Q: What are the two sequences?

A: The target is the mycothiol-dependent maleylpyruvate isomerase metal-binding domain-containing protein of Ornatilinea apprima, possibly just one domain of it: MGNHRMTARSERFSQLEQSVTHLLEVMDSLPDPLLEVYPGWSAKDVLGHLVGWHESFARNTRDLSLGVQPKPLKGRLQDLNDQFAAESRVLDVPALAARLRAAQTLLGEHILNPRVEIIPYRVGSRSYSPEDHLEIVRQHILHHIGDIQKVVGRQARRAAQN

The starting design is a 64-residue minibinder: MSKNFTKEQKEKIKEVLKEAFKKRGLSPKDPIGLNFPEQIVDEFKEELKDIPNAELLIYSVLKQ

In silico complex, binder last:
């Protein structure tokens, strides 16, 4: 087997898994998961957004692994994100965390299959190698962690000044 | 490897990001949103057509 590609893919999967764990630790440590991180979007909404995209990534990867034509999400990013937030708002953080972990597990069951070569993201957007897709999702998670921690830090500094 | 970005590609991304921040009224210190790199790649499709994996380069530049 092409061991250099699979070694890189395995390493990228492990790195993504570490970022998922880190995100969930950050979420668990928040005094209030409803803290607004972006206008109109709480930290919990950000988690729901990440769950929705992670589940899509896992489903597309599973379908490719099984020789089935994947059905990537279709629509405007804003509409898809609003749907993920609405779906997640009826759940608590532990339930969303469980869905994210399940999506990560499903991804792990399929991502190393050599049949998985090009993974779609969204209808009309670019598709990626598994290695690049894993890294893009990892960077996306890390960026949101950074934004959450920035807002938490601003809040802590304001409280200390009072 | 084809994953190494050229100086020209990096400068193009910096120009695109400058325009994107200006258009949105954002500074580099602001939290930037849910799917920012993908929004930028969609919005600046023509300008970025020759940069494969432009989202990764955007993330790399944003860390600087």
């Amino acid at each position: 087997m092409g061991n250099h590609r699979m070694t890189a893919r395995s390493e990228r999967f492990s790195q993504l898994e570490q970022s998922v764990t880190h995100l969930l630790e950050v979420m668990d440590s928040l005094p209030d998961p409803l803290l607004e991180v972006y206008p109109g979007w709480s930290a919990k909404d950000v988690l729901g957004h990440l769950v929705g995209w992670h589940e899509s990534f896992a489903r597309n990867t599973r379908d490719l692994s099984l020789g089935v034509q994947p059905k990537p999400l279709k629509g405007r990013l804003q509409d898809l994100n609003d749907q993920f937030a609405a779906e997640s708002r009826v759940l608590d953080v532990p339930a969303l965390a469980a869905r994210l972990r399940a999506a990560q597990t499903l991804l792990g069951e399929h991502i190393l299959n050599p049949r998985v070569e090009i993974i779609p993201y969204r209808v009309g957007s670019r598709s990626y190698s598994p290695e690049d897709h894993l890294e893009i999702v990892r960077q996306h998670i890390l960026h949101h962690i950074g934004d959450i921690q920035k807002v938490v830090g601003r809040q802590a500094r304001r409280a200390a000044q009072n | 490897m084809s994953k190494n970005f050229t100086k020209e590609q990096k400068e193009k991304i910096k120009e695109v990001l400058k325009e994107a921040f200006k258009k949105r009224g954002l500074s580099p210190k602001d939290p930037i949103g849910l799917n920012f790199p993908e929004q930028i790649v969609d919005e600046f499709k023509e300008e970025l057509k020759d940069i494969p994996n432009a989202e990764l380069l955007i993330y790399s530049v944003l860390k600087q």

Q: And the site?

A: The target's helices supply R12, H49, W53, L77, N81, D132, E135, I136, Q139, H140, H143, H144 and D147, and its loops supply Y38, W41, Y121, R122, G124, S125, R126 and Y128. All structures and binding effects here come from computation, with nothing measured.

Q: Is predicted binding lower or higher after the binder replacement K63E?

A: Lower. K63, in helix 3, hydrogen-bonds to the target's Q139, whereas glutamate finds no lasting partner. Losing that bond probably explains the drop, and the starting design stays.

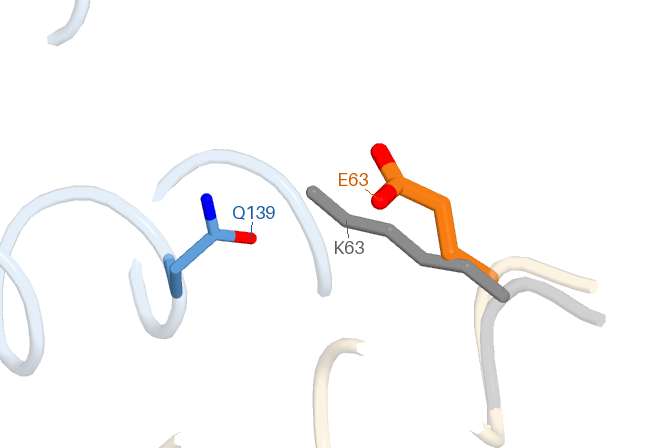
K63E beside target Q139, with the old side chain gray, the new one orange and target residues blue. Throughout, dashed lines are the polar contacts of just the one model drawn; some don't hold up in repeat predictions, and the text doesn't count them.

Q: Are L34V, K49V and L56H tolerated together?

A: No, much predicted affinity is lost. Loop residue L34 nestles among the target's Y38, W41, H49 and N81, K49 only grazes its R126, and L56 in helix 3 rests against its E135 and I136. The mutant cannot be placed reliably, so its contacts are unknown, though disturbing both leucines may cost packing.

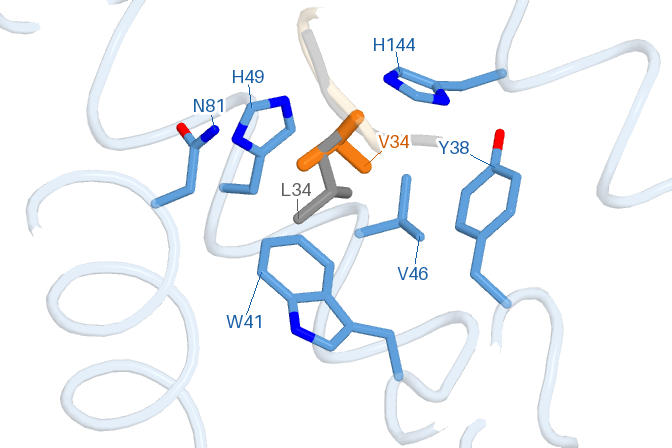
L34V with target Y38, W41, H49 and N81.

Q: Is weaker binding predicted with P31Y, D42Q and K63S?

A: Yes, weaker binding is predicted, with an uncertain placement. Loop residue P31 lies against the target's Y38 and D147, and D42 in helix 2 forms a salt bridge with its R122. Neutral glutamine cannot keep that charge pairing, and serine may be too short to reach target Q139.

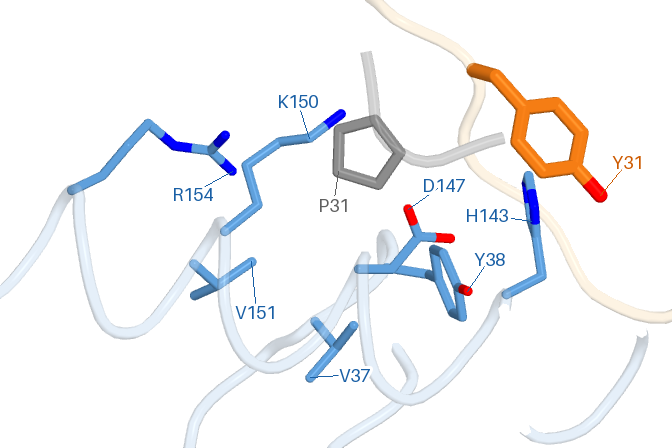
P31Y with target Y38, D147 and their neighbours.

Q: Do E38K, A54D and E55K lower or raise predicted binding?

A: They lower it greatly, leaving no dependable model of the complex. E38 in helix 2 leans on the target's Y121. In helix 3, A54 brushes its R126, and E55 touches and hydrogen-bonds to its Y128. Turning acids into lysines may be unfavorable near this arginine-bearing target loop.

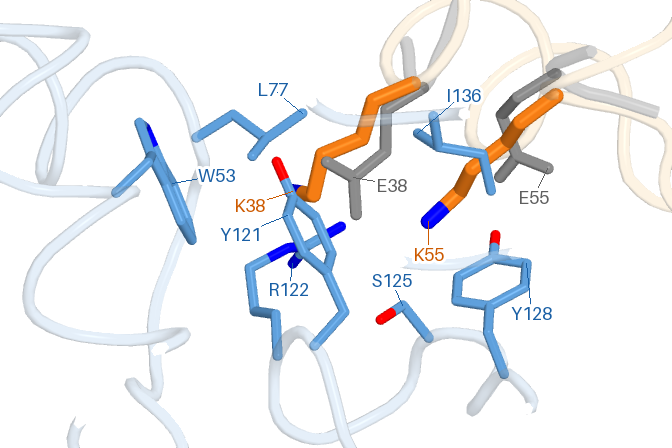
E38K and E55K laid onto the earlier design's pose, with target residues including Y121 and Y128.

Q: Is N53V tolerated?

A: Yes, and predicted affinity even improves. This loop asparagine hydrogen-bonds to the target's D132. Valine gives up the bond but fits against the target's Y128, D132 and I136. Binder E55 also gains contact with I136, while binder N35 loses its hydrogen bond to target Y121. The added nonpolar packing apparently outweighs the lost bonds, and this becomes the best design so far.

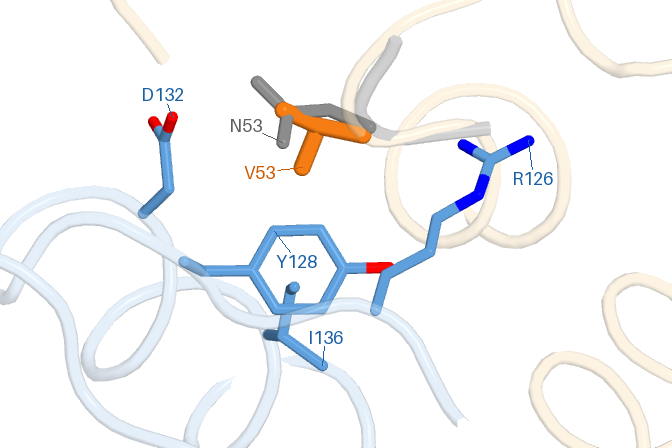
N53V with target R126, Y128, D132 and I136.

Q: Is the mutant with G33I, V53Y and K63S expected to bind less well than that design?

A: Yes, far weaker binding is expected, and no trustworthy placement emerges. Loop residue G33 skims the target's Y38 and H144, where isoleucine could crowd or stiffen the chain. Tyrosine may overfill V53's spot, and K63's bond to target Q139 is at risk. Their effects cannot be separated.

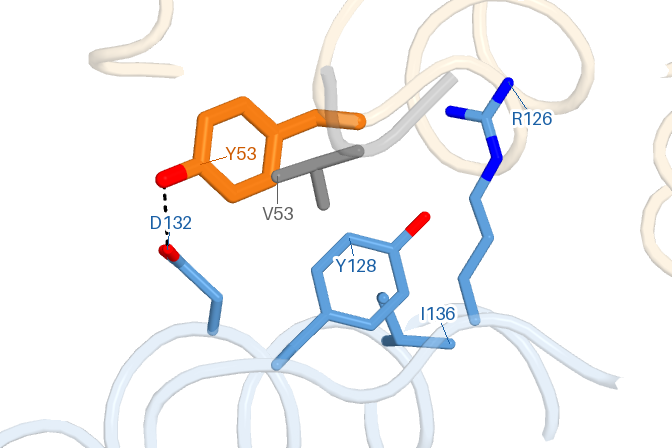
V53Y with target R126, Y128, D132 and I136.

Q: Is predicted binding lower or higher after Q39L, L48Y and Y59K?

A: Much lower, with the binding position unresolved. Q39 in helix 2 hardly meets the target's L77, and loop residue L48 bonds through its backbone to target R126. Y59 in helix 3 spreads across the target's Q139, H140 and H143, so losing its broad ring is a plausible cause.

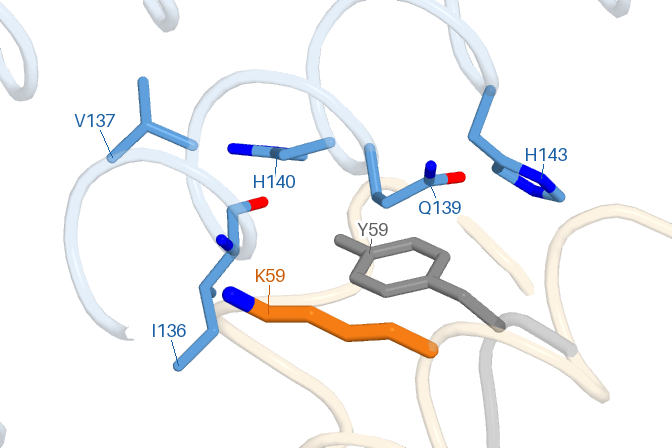
Y59K laid onto the earlier design's pose, with target residues including Q139, H140 and H143.

Q: Can the binder take Q39E, D42Q and L56F without losing predicted affinity?

A: No, the predicted loss is large, and the new contacts are uncertain. Q39 is marginal, but D42Q removes the charge that pairs with target R122, and phenylalanine may be too bulky for L56's place against target E135 and I136.

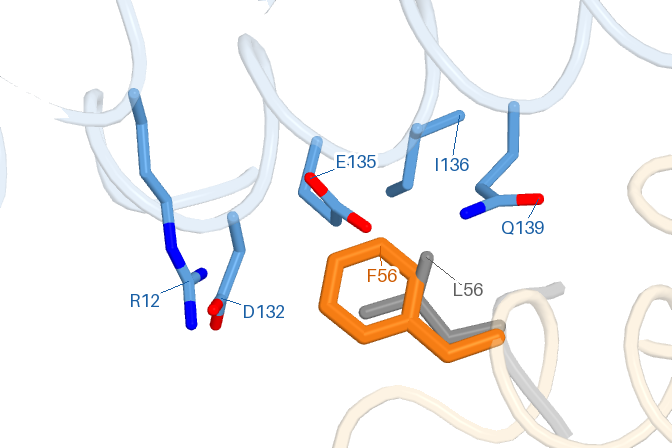
L56F with target E135, I136 and nearby residues.

Q: Is weaker binding expected with I32L, L34D and E38V?

A: No, far better binding is predicted. Loop position 32 goes from resting on the target's H143 to bonding with it through the backbone. D34 gives up leucine's contacts with target Y38, W41 and H49, still touches N81, and makes backbone hydrogen bonds to H140 and H144. V38 loses a hydrogen bond to target Y121 but lies against both that ring and L77.

Elsewhere, binder N35 regains its bond to Y121 and meets H140, and binder D42 bonds to target S125. The loop seems to settle better against the histidines, though no single replacement can be credited. All three are carried forward.

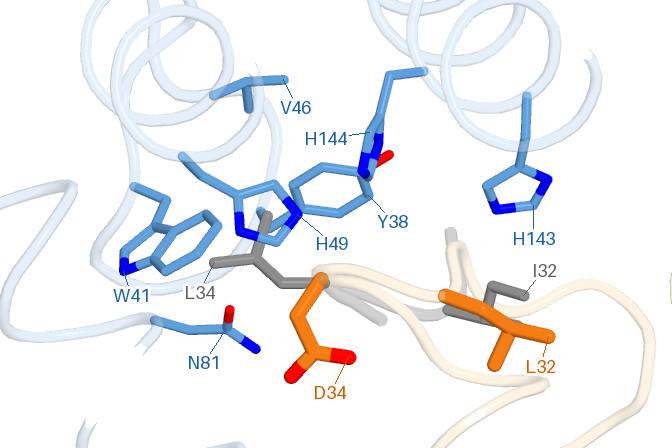
L34D and I32L with target residues including N81, H143 and H144.

Q: Which way does predicted binding move with V53Q, A54G and Y59S?

A: Sharply down. Q53 hydrogen-bonds to the target's D132 but lacks valine's contact with I136. S59 keeps target Q139 and loses H140 and H143, while G54, like alanine, only brushes R126. A new backbone bond from binder P52 to R126 apparently cannot make up for the lost packing.

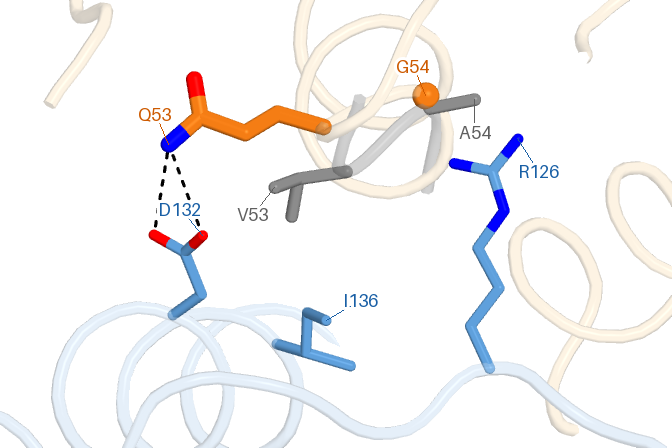
V53Q and A54G with target R126, D132 and I136.

Q: Are K3R, I51V and L62I tolerated?

A: Yes, and modelled affinity improves. In the loops, R3 keeps lysine's salt bridge to the target's D132, and V51 keeps the backbone bond to its R126. I62 in helix 3 lightly touches target H143, where L62 by now has no stable contact. These small differences do not explain the gain, but the mutant becomes the best design so far.

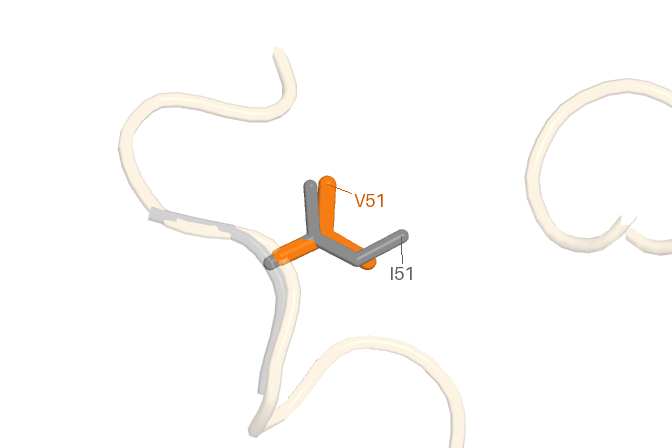
I51V, with no target residue close enough to be drawn.

Q: Is the mutant with R3K, L32F and L56A predicted to bind less well than that design?

A: Yes, much weaker binding is predicted. K3 now misses the salt bridge to target D132. F32 loses the backbone bond to target H143 and merely grazes Y38. A56 loses target E135 and scarcely reaches I136, suggesting it is too small. Binder I62 sits closer to H143, without rescuing the mutant.

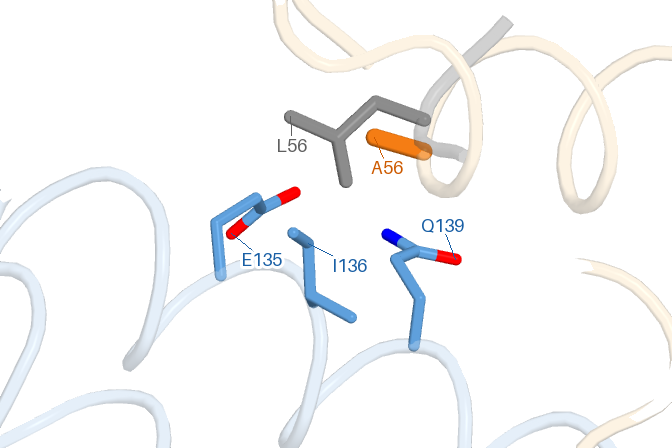
L56A with target E135, I136 and Q139.

Q: Is predicted binding lower or higher after P31K, D34L and V38E?

A: Far lower. L34 recovers its old packing, but the backbone bonds to target H140 and H144 disappear. E38 keeps target Y121 and loses L77. Binder L32 and D42 also lose their bonds to target H143 and S125. This supports the value of D34 and V38 as a pair, although K31, which touches target Y38 and D147, may contribute by bringing positive charge near R154.

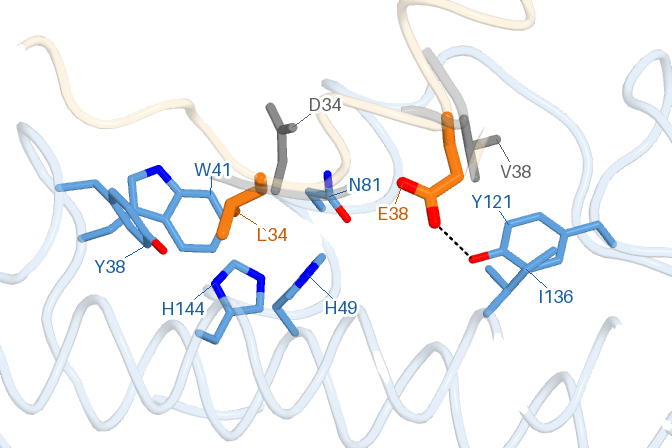
D34L and V38E with target residues including Y38, W41, H49, N81 and Y121.

Q: Is computed affinity preserved with L48F, E55K and I62T?

A: No, it is predicted to fall steeply, and the mutant has no reliable placement. L48 bonds to target R126 through its backbone, and I62 only skims H143. E55 bonds to target Y128 and touches I136. Both mutants containing E55K fare badly, which casts suspicion on it without isolating it.

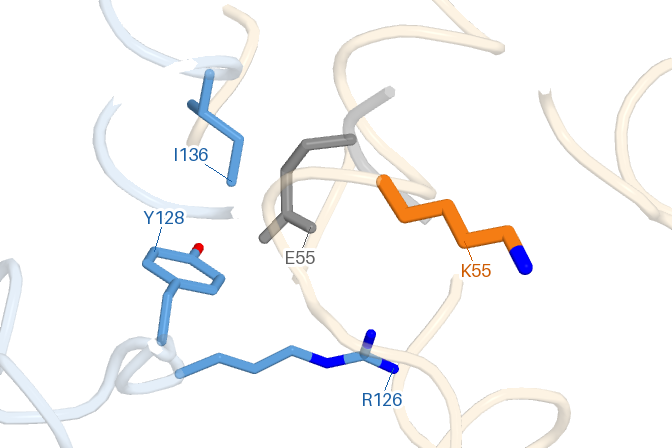
E55K laid onto the earlier design's pose, with target R126, Y128 and I136.

Q: Is weaker binding expected with L32A, K49S and A54G?

A: Yes, it is expected to be far weaker, with the complex uncertain. L32 bonds to target H143 through its backbone, and K49 and A54 hardly reach target R126, so side-chain contacts offer little explanation. Leucine may help shape its loop, and glycine may loosen helix 3.

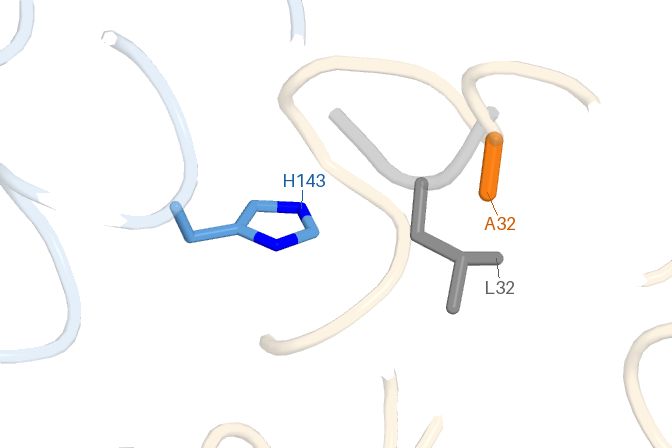
L32A with target H143.

Q: Do M1D, N35S and V53A lower or raise predicted binding?

A: They lower it substantially. D1, at the chain's start, loses methionine's backbone bond to target R12. S35 keeps the bond to target N81 and touches L77, but loses Y121 and H140. A53 keeps target D132 and loses I136. Binder D34 gains contacts with target W41, H49 and N81, yet L32's bond to H143 goes. The shorter side chains at 35 and 53 probably reach too little of the site.

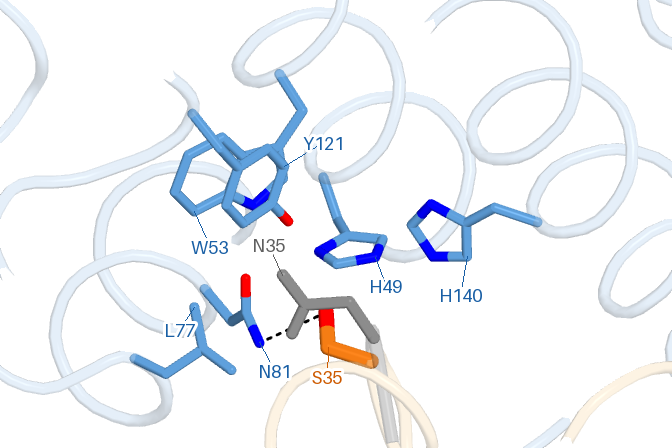
N35S with target residues including L77, N81, Y121 and H140.

Q: Which design is best overall?

A: The one carrying K3R, I32L, L34D, E38V, I51V, N53V and L62I. It has a confidently modelled interface and is predicted to bind far better than the start: MSRNFTKEQKEKIKEVLKEAFKKRGLSPKDPLGDNFPVQIVDEFKEELKDVPVAELLIYSVIKQ

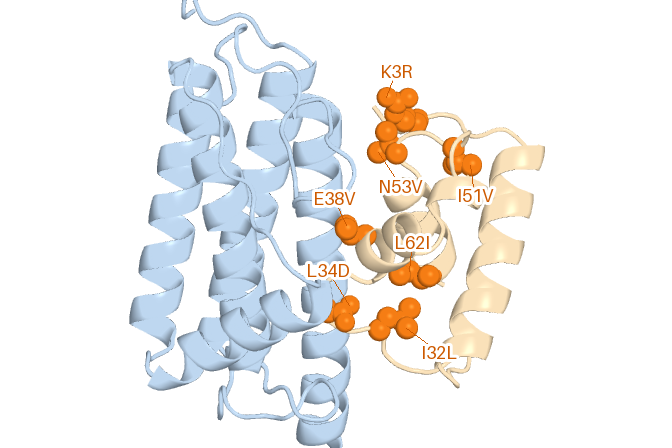
The final complex, with the target pale blue, the binder pale orange and side chains that differ from the start as orange spheres.

Q: What does this target want from a binder?

A: The predictions favor a loop whose backbone bonds to the target's H140, H143 and H144, as seen with L32 and D34, with N35 bridging target N81 and Y121. They favor compact nonpolar side chains at binder 38, against target L77 and Y121, and at 53, against I136, with a medium-sized leucine at 56 and a broad ring at 59. Around these, binder R3 pairs with target D132, D42 with R122, E55 with Y128 and K63 with Q139, while the backbone at 48 and 51 holds R126.

The predictions disfavor glutamate at 63, lysine at 55, losing the acid at 42, much larger or smaller side chains at 53 and 56, and removing the ring at 59. Only N53V and K63E are tested alone, so the other preferences are inferred from combined replacements.